# Editing a minibinder against Nematocida ribose-5-phosphate isomerase

The target is ribose-5-phosphate isomerase from Nematocida.

Target sequence: MREEYTTYKEIVEFYAKKINIQSSVLGIGSGRTASLLLNECINANISGKETIFTATSTETEVALASHERIAASMQGLDKIDLYFDGADYVDSSGWIIKGYGGAIFLERIAMHISELSVIVVPLSKCVHDFTNLYVPVEVVKPSLSLIKKHFDLHSCTYSIRYAGKNIYTTYLGNIILDVMYSPTLSDILNVPGIVAHGLIPPSSRTEIVIVKNPLY

Starting binder: MRSKAEEIEFIETVMREVAKGVKQRIDIGPSGQKSEEAKKKRAEALEKLDKALDKHLDELKEGDDDPEELFDEFDDEADQILEDYVKSI

Predicted complex (target, then binder):
Amino acid sequence: MREEYTTYKEIVEFYAKKINIQSSVLGIGSGRTASLLLNECINANISGKETIFTATSTETEVALASHERIAASMQGLDKIDLYFDGADYVDSSGWIIKGYGGAIFLERIAMHISELSVIVVPLSKCVHDFTNLYVPVEVVKPSLSLIKKHFDLHSCTYSIRYAGKNIYTTYLGNIILDVMYSPTLSDILNVPGIVAHGLIPPSSRTEIVIVKNPLY
Amino acid sequence: MRSKAEEIEFIETVMREVAKGVKQRIDIGPSGQKSEEAKKKRAEALEKLDKALDKHLDELKEGDDDPEELFDEFDDEADQILEDYVKSI
């Protein structure tokens, strides 16, 4: 079952005890949840000078720099010991939807190379199931027509993500298709041309944690 | 310990961030759909959210109420707006 904590500080303090933070690689995700968790990592003097940070967004890299820390490039890392991030939704079985912010590929890579991912959400993001919710799917441009045809053959409801009048483009230059959830979607997404998607199964290396006070 | 003015400024920032996140969720999915029904439901949800935000920001800046209680009220209303929208599609 999911552990509940009152504050972000309590979460960070608990997980800092589970690892040797002084010689660890910490990954920090994107958005407000990640920013609050990062602040607690720094303010509590939990990190040391041998602690290595890596990030999934420029915003988090800039935040680290403001505390005189430099985010290590993920391509130079063997692993991440502890990854903190939020999510868009979690269901009753431990599945996660991520990627509404558009950083799908980097978030999936960070989770994949992490010994432990801690996904922190308020109770309002905990749903029974993903009915009527969309899953972001990151697609390389050359495969767009192929993937649309694949989704049509499987009767998927999907749309291309836009930013205003322009097609939204990820950091890596890819396109996002937002696909309506269905119980078989995870299998449907296993096709060439999709580089990453936001429908993440339960894993023994992922812990979902509830923060009760999203202010602190 | 924050002063009251500092607490009000902090809570305003968080309310605006919550509203931004809810808007993003309302915009995901049917963004490429052209149904008049879907467009209407989206517009109605966004309008409710904007009105809720403006109301709670006004009350917050008046300074007569507990900032954390106002945040909780807004957060609950924003969650309800999103839940109603998701069920309607």
């Amino acid at each position: 079952m999911r552990e509940e904590y009152t504050t972000y500080k309590e979460i960070v303090e608990f997980y800092a005890k589970k690892i040797n933070i002084q010689s660890s690689v910490l990954g920090i995700g994107s958005g407000r949840t990640a920013s609050l968790l990062l602040n607690e990592c720094i303010n509590a003097n939990i990190s040391g000078k041998e602690t290595i940070f890596t990030a999934t967004s420029t915003e988090t890299e800039v935040a680290l720099a403001s505390h005189e820390r430099i985010a290590a490039s993920m391509q130079g890392l063997d692993k991440i010991d502890l990854y903190f991030d939020g999510a868009d939704y979690v269901d009753s079985s431990g599945w996660i939807i991520k990627g509404y912010g558009g950083a799908i590929f980097l978030e999936r890579i960070a989770m994949h190379i992490s010994e432990l991912s801690v996904i922190v959400v308020p109770l309002s993001k905990c749903v029974h199931d993903f009915t009527n919710l969309y899953v972001p799917v990151e697609v390389v441009k050359p495969s767009l027509s192929l993937i649309k045809k694949h989704f049509d053959l499987h009767s998927c409801t999907y749309s291309i993500r836009y930013a205003g009048k322009n097609i939204y483009t990820t950091y890596l230059g890819n396109i996002i298709l937002d696909v309506m959830y269905s119980p078989t979607l995870s299998d449907i997404l296993n096709v060439p041309g999709i580089v990453a998607h936001g429908l993440i199964p339960p894993s023994s290396r992922t812990e979902i944690v509830i923060v009760k006070n999203p202010l602190y | 310990m924050r002063s009251k003015a500092e607490e009000i400024e902090f809570i305003e920032t968080v309310m605006r961030e919550v509203a931004k996140g809810v808007k993003q969720r309302i915009d995901i999915g049917p963004s490429g759909q052209k149904s008049e029904e879907a467009k209407k439901k989206r517009a109605e949800a966004l309008e409710k959210l904007d009105k809720a935000l403006d109301k709670h920001l006004d009350e917050l800046k008046e300074g007569d109420d507990d900032p954390e209680e106002l945040f909780d009220e807004f957060d609950d209303e924003a969650d309800q707006i999103l839940e109603d929208y998701v069920k309607s599609i």

All structures and changes in binding described here are computed, not measured.

## Design 1: I11W and E68I

With I11W and E68I present, the binder's hold is predicted to loosen greatly relative to the template, meaning the best design so far, initially the starting binder. Binder Ile11 and Glu68 both rest against target Leu215, and Glu68 hydrogen-bonds to target Tyr216. The variant cannot be placed reliably. Crowding by tryptophan or loss of the polar glutamate could be responsible, and neither edit is kept.

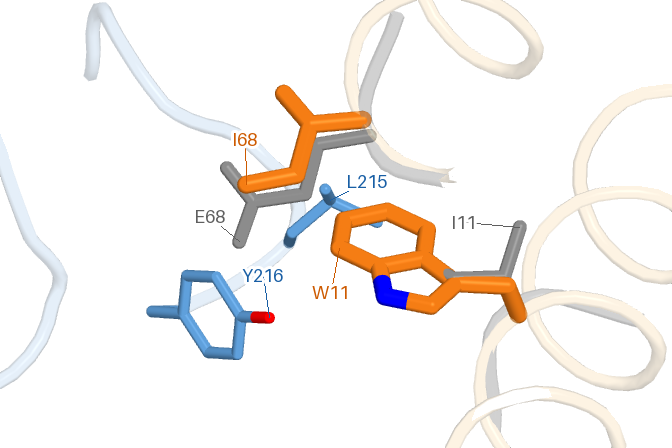
I11W and E68I laid onto the template's pose by target Leu215 and Tyr216, with old side chains gray, new ones orange and target residues blue. Each close-up shows one of several predicted models, with close polar atoms joined by dashes; the discussion ignores those that don't recur across predictions.

## Design 2: R25Y and Q33N

The predicted affinity of the R25Y and Q33N variant comes out far behind the template's. Binder Arg25 lies against target Tyr89, Tyr100 and Lys125, while binder Gln33 hydrogen-bonds to target Tyr134. No dependable pose emerges. A rigid ring may fit poorly where arginine bends, or the shorter amide may fall short. Both edits are dropped.

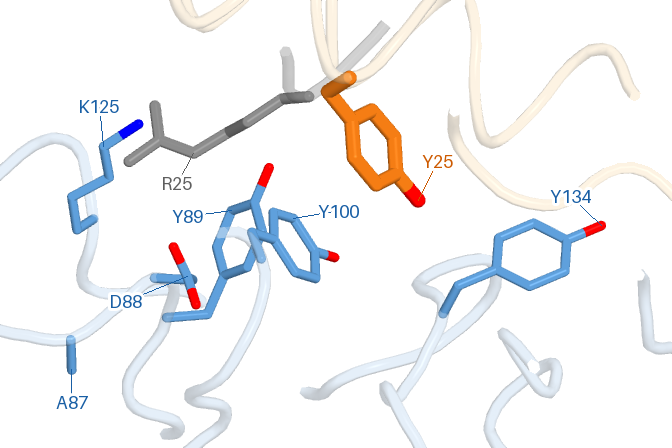
R25Y among target residues including Tyr89, Tyr100 and Lys125.

## Design 3: G29N

In the G29N variant, the modelled hold is much weaker. Gly29, in a binder loop, hydrogen-bonds through its backbone to target Ser159. Glycine allows tight approaches and unusual backbone angles, which asparagine may disturb, although the variant's placement is too uncertain to tell. Gly29 stays.

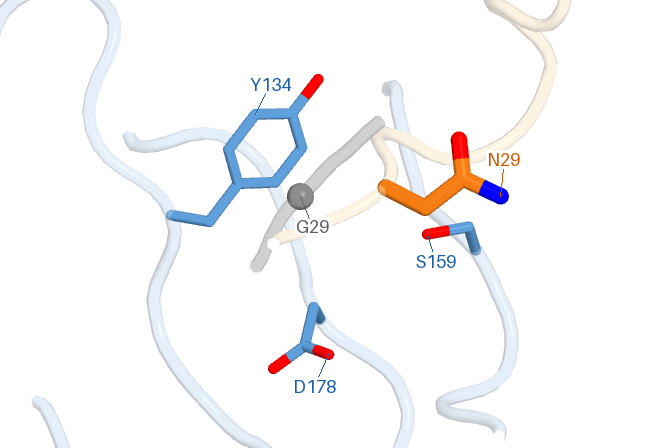
G29N laid onto the template's pose near target Tyr134, Ser159 and Asp178.

## Design 4: E12D

For E12D, the computed verdict is a large loss. Glu12, on the binder's first helix, has no stable target contact, and the variant has no reliable pose, so contacts do not explain the result. Aspartate's lower helix propensity might contribute. Glu12 is retained.

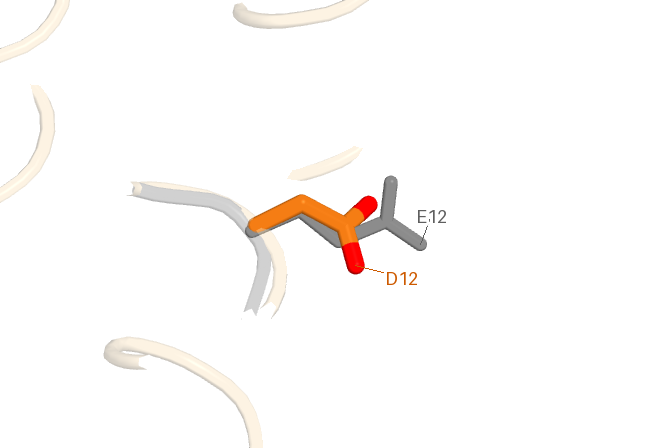
E12D laid onto the template's pose, with no target residue near enough to draw.

## Design 5: D79E

The D79E edit compromises predicted affinity. Asp79, on the binder's third helix, only grazes target Ser124. Glutamate keeps the charge and adds a methylene, yet the complex is no longer modelled with confidence. So faint a contact offers little explanation, and the edit is set aside.

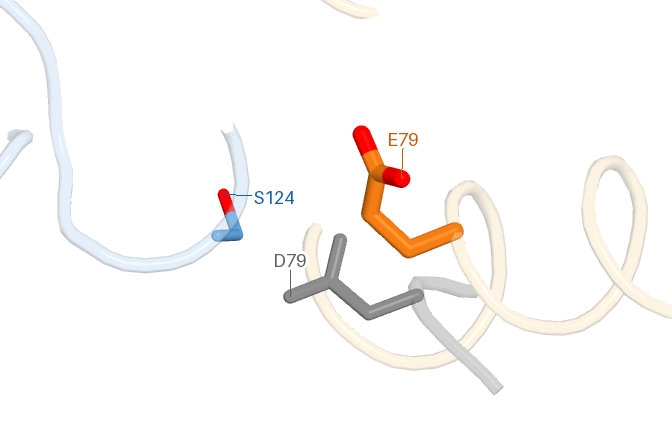
D79E beside target Ser124.

## Design 6: V14S

The V14S variant's engagement with the target is expected to fade sharply. Binder Val14 nestles against target Arg32 and Leu215. The variant yields no trustworthy pose, but small, polar serine probably covers the leucine and the arginine's hydrocarbon stem poorly. Val14 remains.

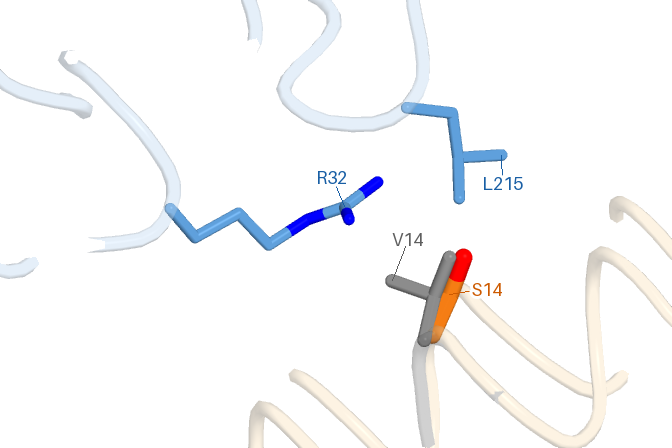
V14S laid onto the template's pose by target Arg32 and Leu215.

## Design 7: F10L and D79K

When F10L and D79K are present, the predicted hold loosens greatly. Binder Phe10 sits against target Leu215 and Tyr216, and leucine lacks its broad aromatic face. Lysine at binder position 79 reverses the charge beside target Ser124. With paired edits and no clear pose, the loss cannot be apportioned. Both are discarded.

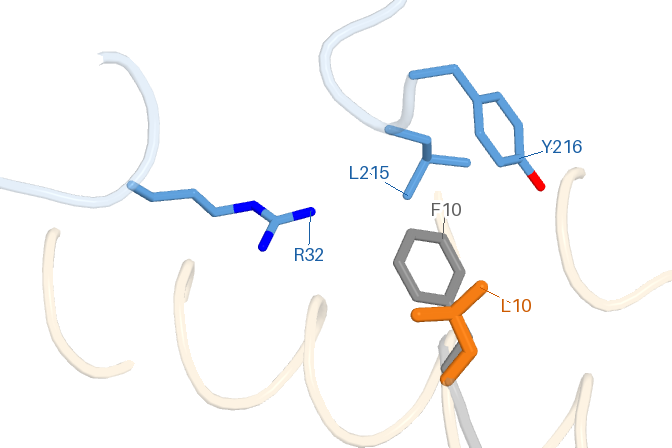
F10L laid onto the template's pose near target Arg32, Leu215 and Tyr216.

## Design 8: G29A and E68Q

Set against the template, the G29A and E68Q variant falls far behind in computed affinity. Alanine adds a methyl where the binder loop meets target Ser159, and glutamine removes the binder's charge beside target Tyr216. Either could matter, and the new contacts are uncertain. The template stands.

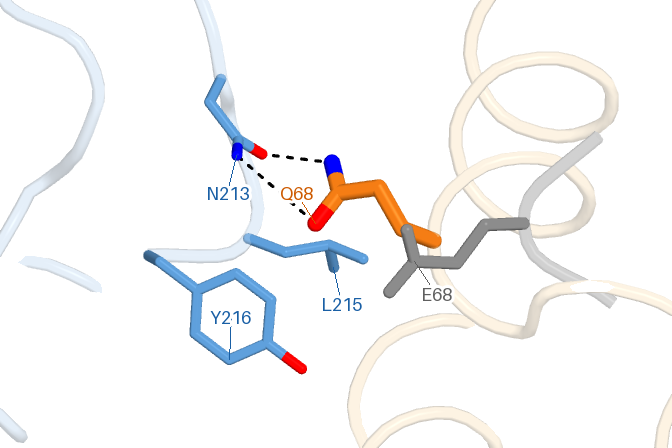
E68Q with target Asn213, Leu215 and Tyr216.

## Design 9: V14N and I89S

In the V14N and I89S variant, the predicted hold is much weaker. Binder Val14 lies against target Arg32 and Leu215, whereas the binder's terminal Ile89 merely brushes target Asn132. No convincing pose results. By analogy with V14S, polarity at position 14 is a plausible cause, though it is not isolated here. Neither edit is kept.

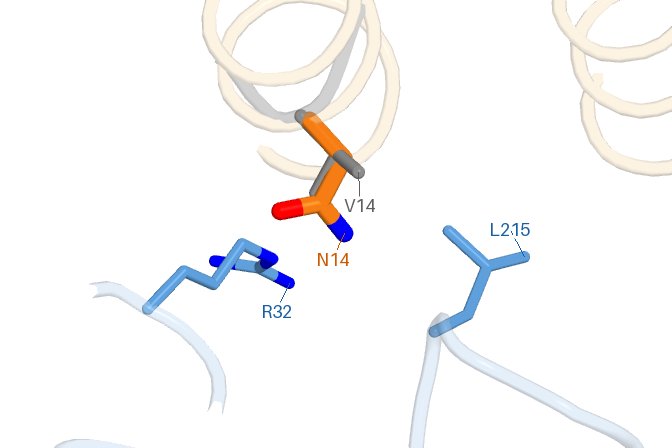
V14N laid onto the template's pose by target Arg32 and Leu215.

## Design 10: E47D and D72H

For E47D with D72H, the predicted verdict is a gain. Position 47, on the binder's second helix, has no lasting target contact before or after. Binder Asp72 also has none, but His72 lightly touches target Asn213, Pro214 and Leu215.

Elsewhere, binder Arg25 and Glu68 gain hydrogen bonds to target Tyr89 and Asn213, respectively, and binder Asp79 settles against target Ser124. The third helix may be seating better, although neither edit can be credited alone. Both enter the template.

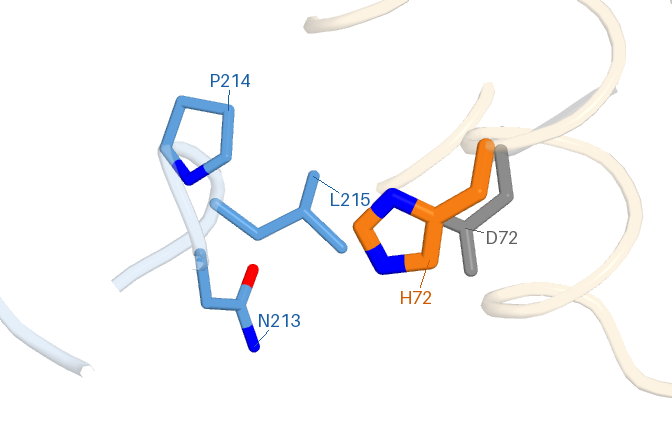
D72H beside target Asn213, Pro214 and Leu215.

## Design 11: E68R

The E68R edit severely compromises modelled affinity. In the new template, binder Glu68 hydrogen-bonds to target Asn213 and leans on target Leu215. Arginine is longer, oppositely charged and a hydrogen-bond donor, so it probably cannot fill an acceptor's role. The variant has no reliable placement, and Glu68 stays.

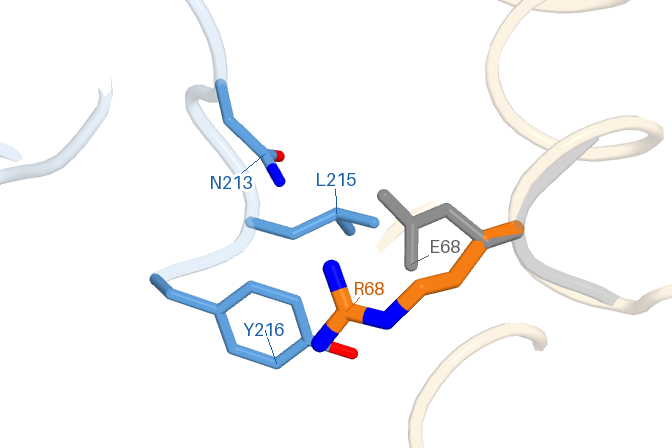
E68R laid onto the template's pose near target Asn213, Leu215 and Tyr216.

## Design 12: G21D

The G21D variant's engagement is predicted to intensify. Gly21, on the binder's first helix, makes no persistent contact, whereas Asp21 forms a salt bridge with target Lys125. Pairing with this positive charge apparently outweighs the loss of binder Arg25's hydrogen bond to target Tyr89. G21D joins the template.

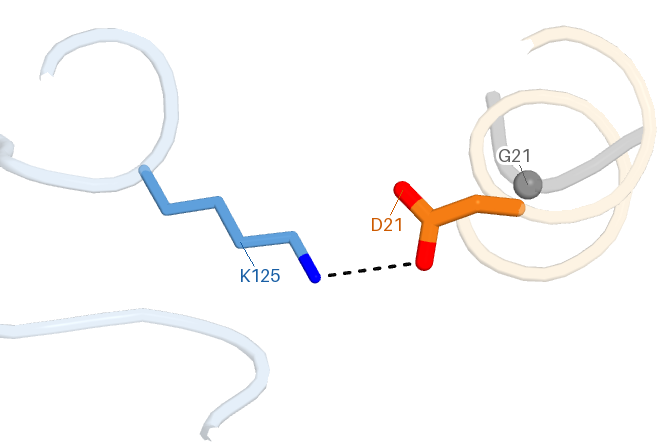
G21D beside target Lys125.

## Design 13: Q24M

With Q24M present, the predicted hold stays about the same. Binder Gln24 lies against target Tyr100 and hydrogen-bonds to its backbone. Methionine keeps the packing without the bond, and binder Val14 gains packing against target Arg32. The bond may contribute little, or nonpolar contact may compensate. The template keeps Gln24.

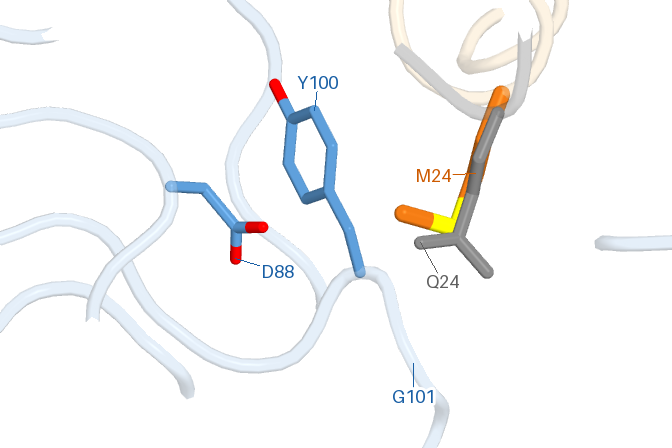
Q24M with target Asp88, Tyr100 and Gly101.

## Design 14: G29N

Made on the current template, G29N comes out behind in predicted affinity. The binder's backbone bond to target Ser159 disappears. Asn29 instead contacts target Tyr100 and Leu133, hydrogen-bonding to Tyr100 and to the backbone of target Tyr134.

Meanwhile binder Gln24 loses its bond to target Tyr100, binder Val86 loses its bond and packing with target Asn132, and binder Asp21 approaches the like-charged target Asp88. The local gains seem to come at the expense of the wider fit, and the edit is dropped.

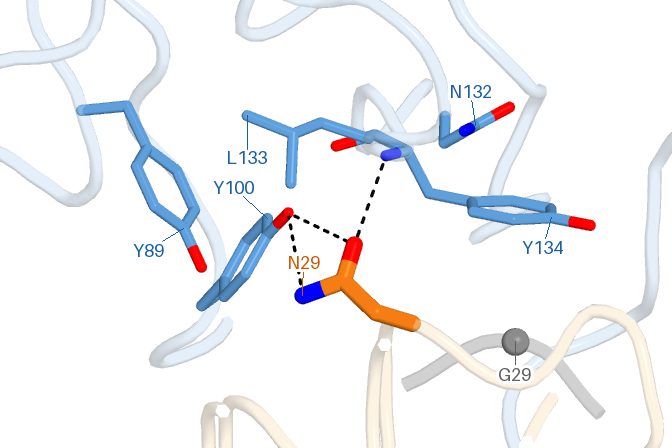
G29N with the old binder laid onto the new pose, near target Tyr100, Leu133 and Tyr134.

## Design 15: I28A

In the I28A variant, the computed hold is weaker. Binder Ile28 fits among target Tyr100, Tyr134, Arg161 and Asp178. Alanine reaches only Tyr134, though it adds a backbone hydrogen bond there. Again binder Gln24 loses its bond to target Tyr100, and binder Asp21 nears target Asp88. Isoleucine's bulk probably anchors the loop, and it is retained.

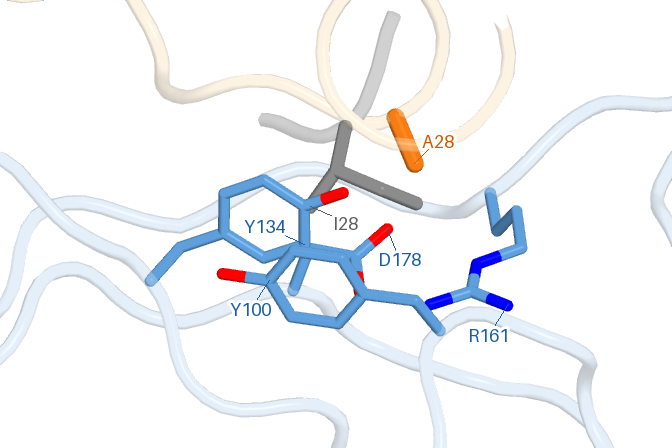
I28A among target Tyr100, Tyr134, Arg161 and Asp178.

## Design 16: K87F

For K87F, the modelled verdict is a loss. Lysine and phenylalanine alike only skim target Asn132 from the binder's third helix, so the contacts leave the result unexplained. The edit is not carried forward.

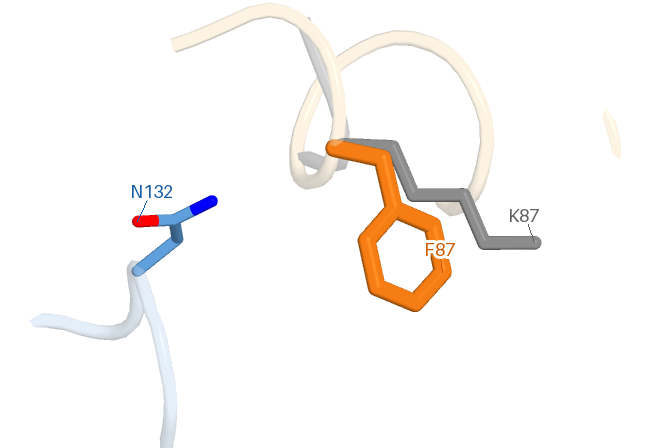
K87F near target Asn132.

## Design 17: I11T and G32S

Together, I11T and G32S compromise predicted affinity. Binder Ile11 presses against target Leu215, which the smaller, more polar threonine scarcely reaches. Binder Gly32 brushes target Ser159, while Ser32 has no consistent contact. Thinner hydrophobic packing is a plausible cause, but a change in the loop could also contribute. Both edits are dropped.

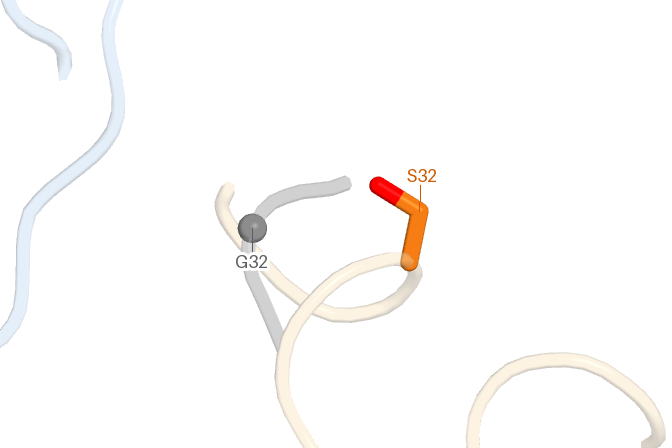
G32S with the old binder laid onto the new pose and no target residue near enough to draw.

## Design 18: P30A and I89F

With P30A and I89F, engagement is expected to intensify. Both edited sites lose contact: binder Pro30 rests on target Tyr134 whereas Ala30 has no steady partner, and binder Phe89 only grazes target Asn132, against which the template's Ile89 packs.

The gains lie elsewhere, as binder Ser31 hydrogen-bonds to the backbone of target Ile160 and binder Val14 packs against target Arg32. Removing proline may free the loop to adjust, but the edits are not tested separately. Both are kept.

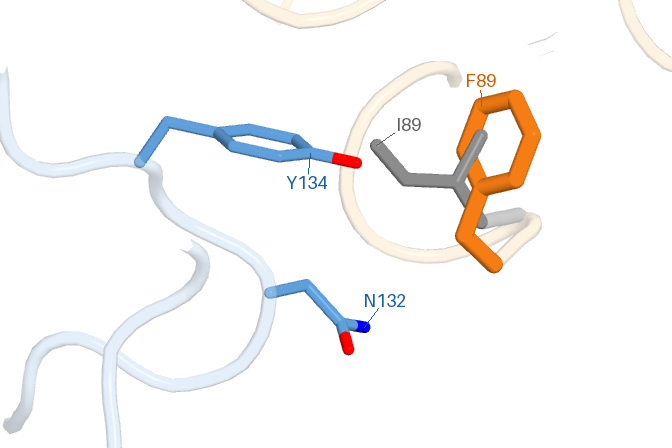
I89F with target Asn132 and Tyr134.

## The final design: G21D, P30A, E47D, D72H and I89F

Design 18 is the best overall. It is predicted to bind far better than the starting binder, and its interface is modelled with confidence.

Final binder: MRSKAEEIEFIETVMREVAKDVKQRIDIGASGQKSEEAKKKRAEALDKLDKALDKHLDELKEGDDDPEELFHEFDDEADQILEDYVKSF

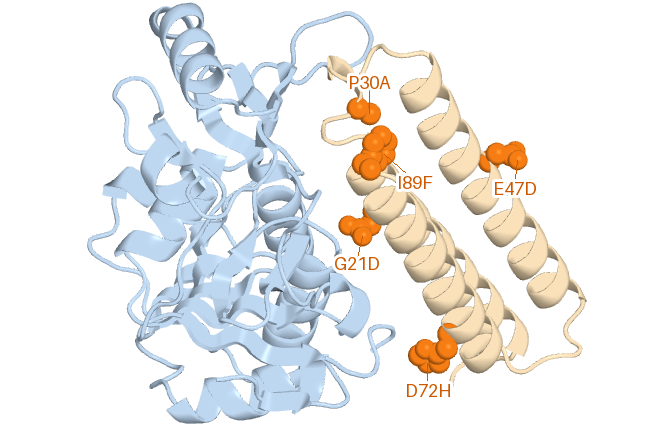
The final complex, with the target pale blue, the binder pale orange and side chains that differ from the start as orange spheres.

## What this target wants from a binder

Around target Leu215, the predictions favor hydrophobic side chains. Binder Phe10, Ile11, Val14 and Phe71 cover the stretch from target Pro214 to Tyr216, with binder Glu68 hydrogen-bonding to target Asn213 alongside. They also favor acids facing the target's positive charges: binder Glu17 pairs with target Arg32, and binder Asp21, a gain on its own, with target Lys125.

Near target Tyr100 and Tyr134, the favored binder has bulky, nonpolar Ile28 and long side chains at positions 24 and 25, with glutamine or methionine serving about equally at 24. Binder Gly29 and Ser31 bond to target Ser159 and Ile160. Farther along, binder Asp79 meets target Ser124, and binder Val86 meets target Asn132 and Leu133. E47D with D72H, and P30A with I89F, are supported only as pairs.

The predictions argue against a polar residue at binder position 14, a truncated side chain at 28, an added side chain at 29 and charge reversal at 68. They also disfavor E12D, D79E and K87F, so a position with little target contact is not necessarily free to change.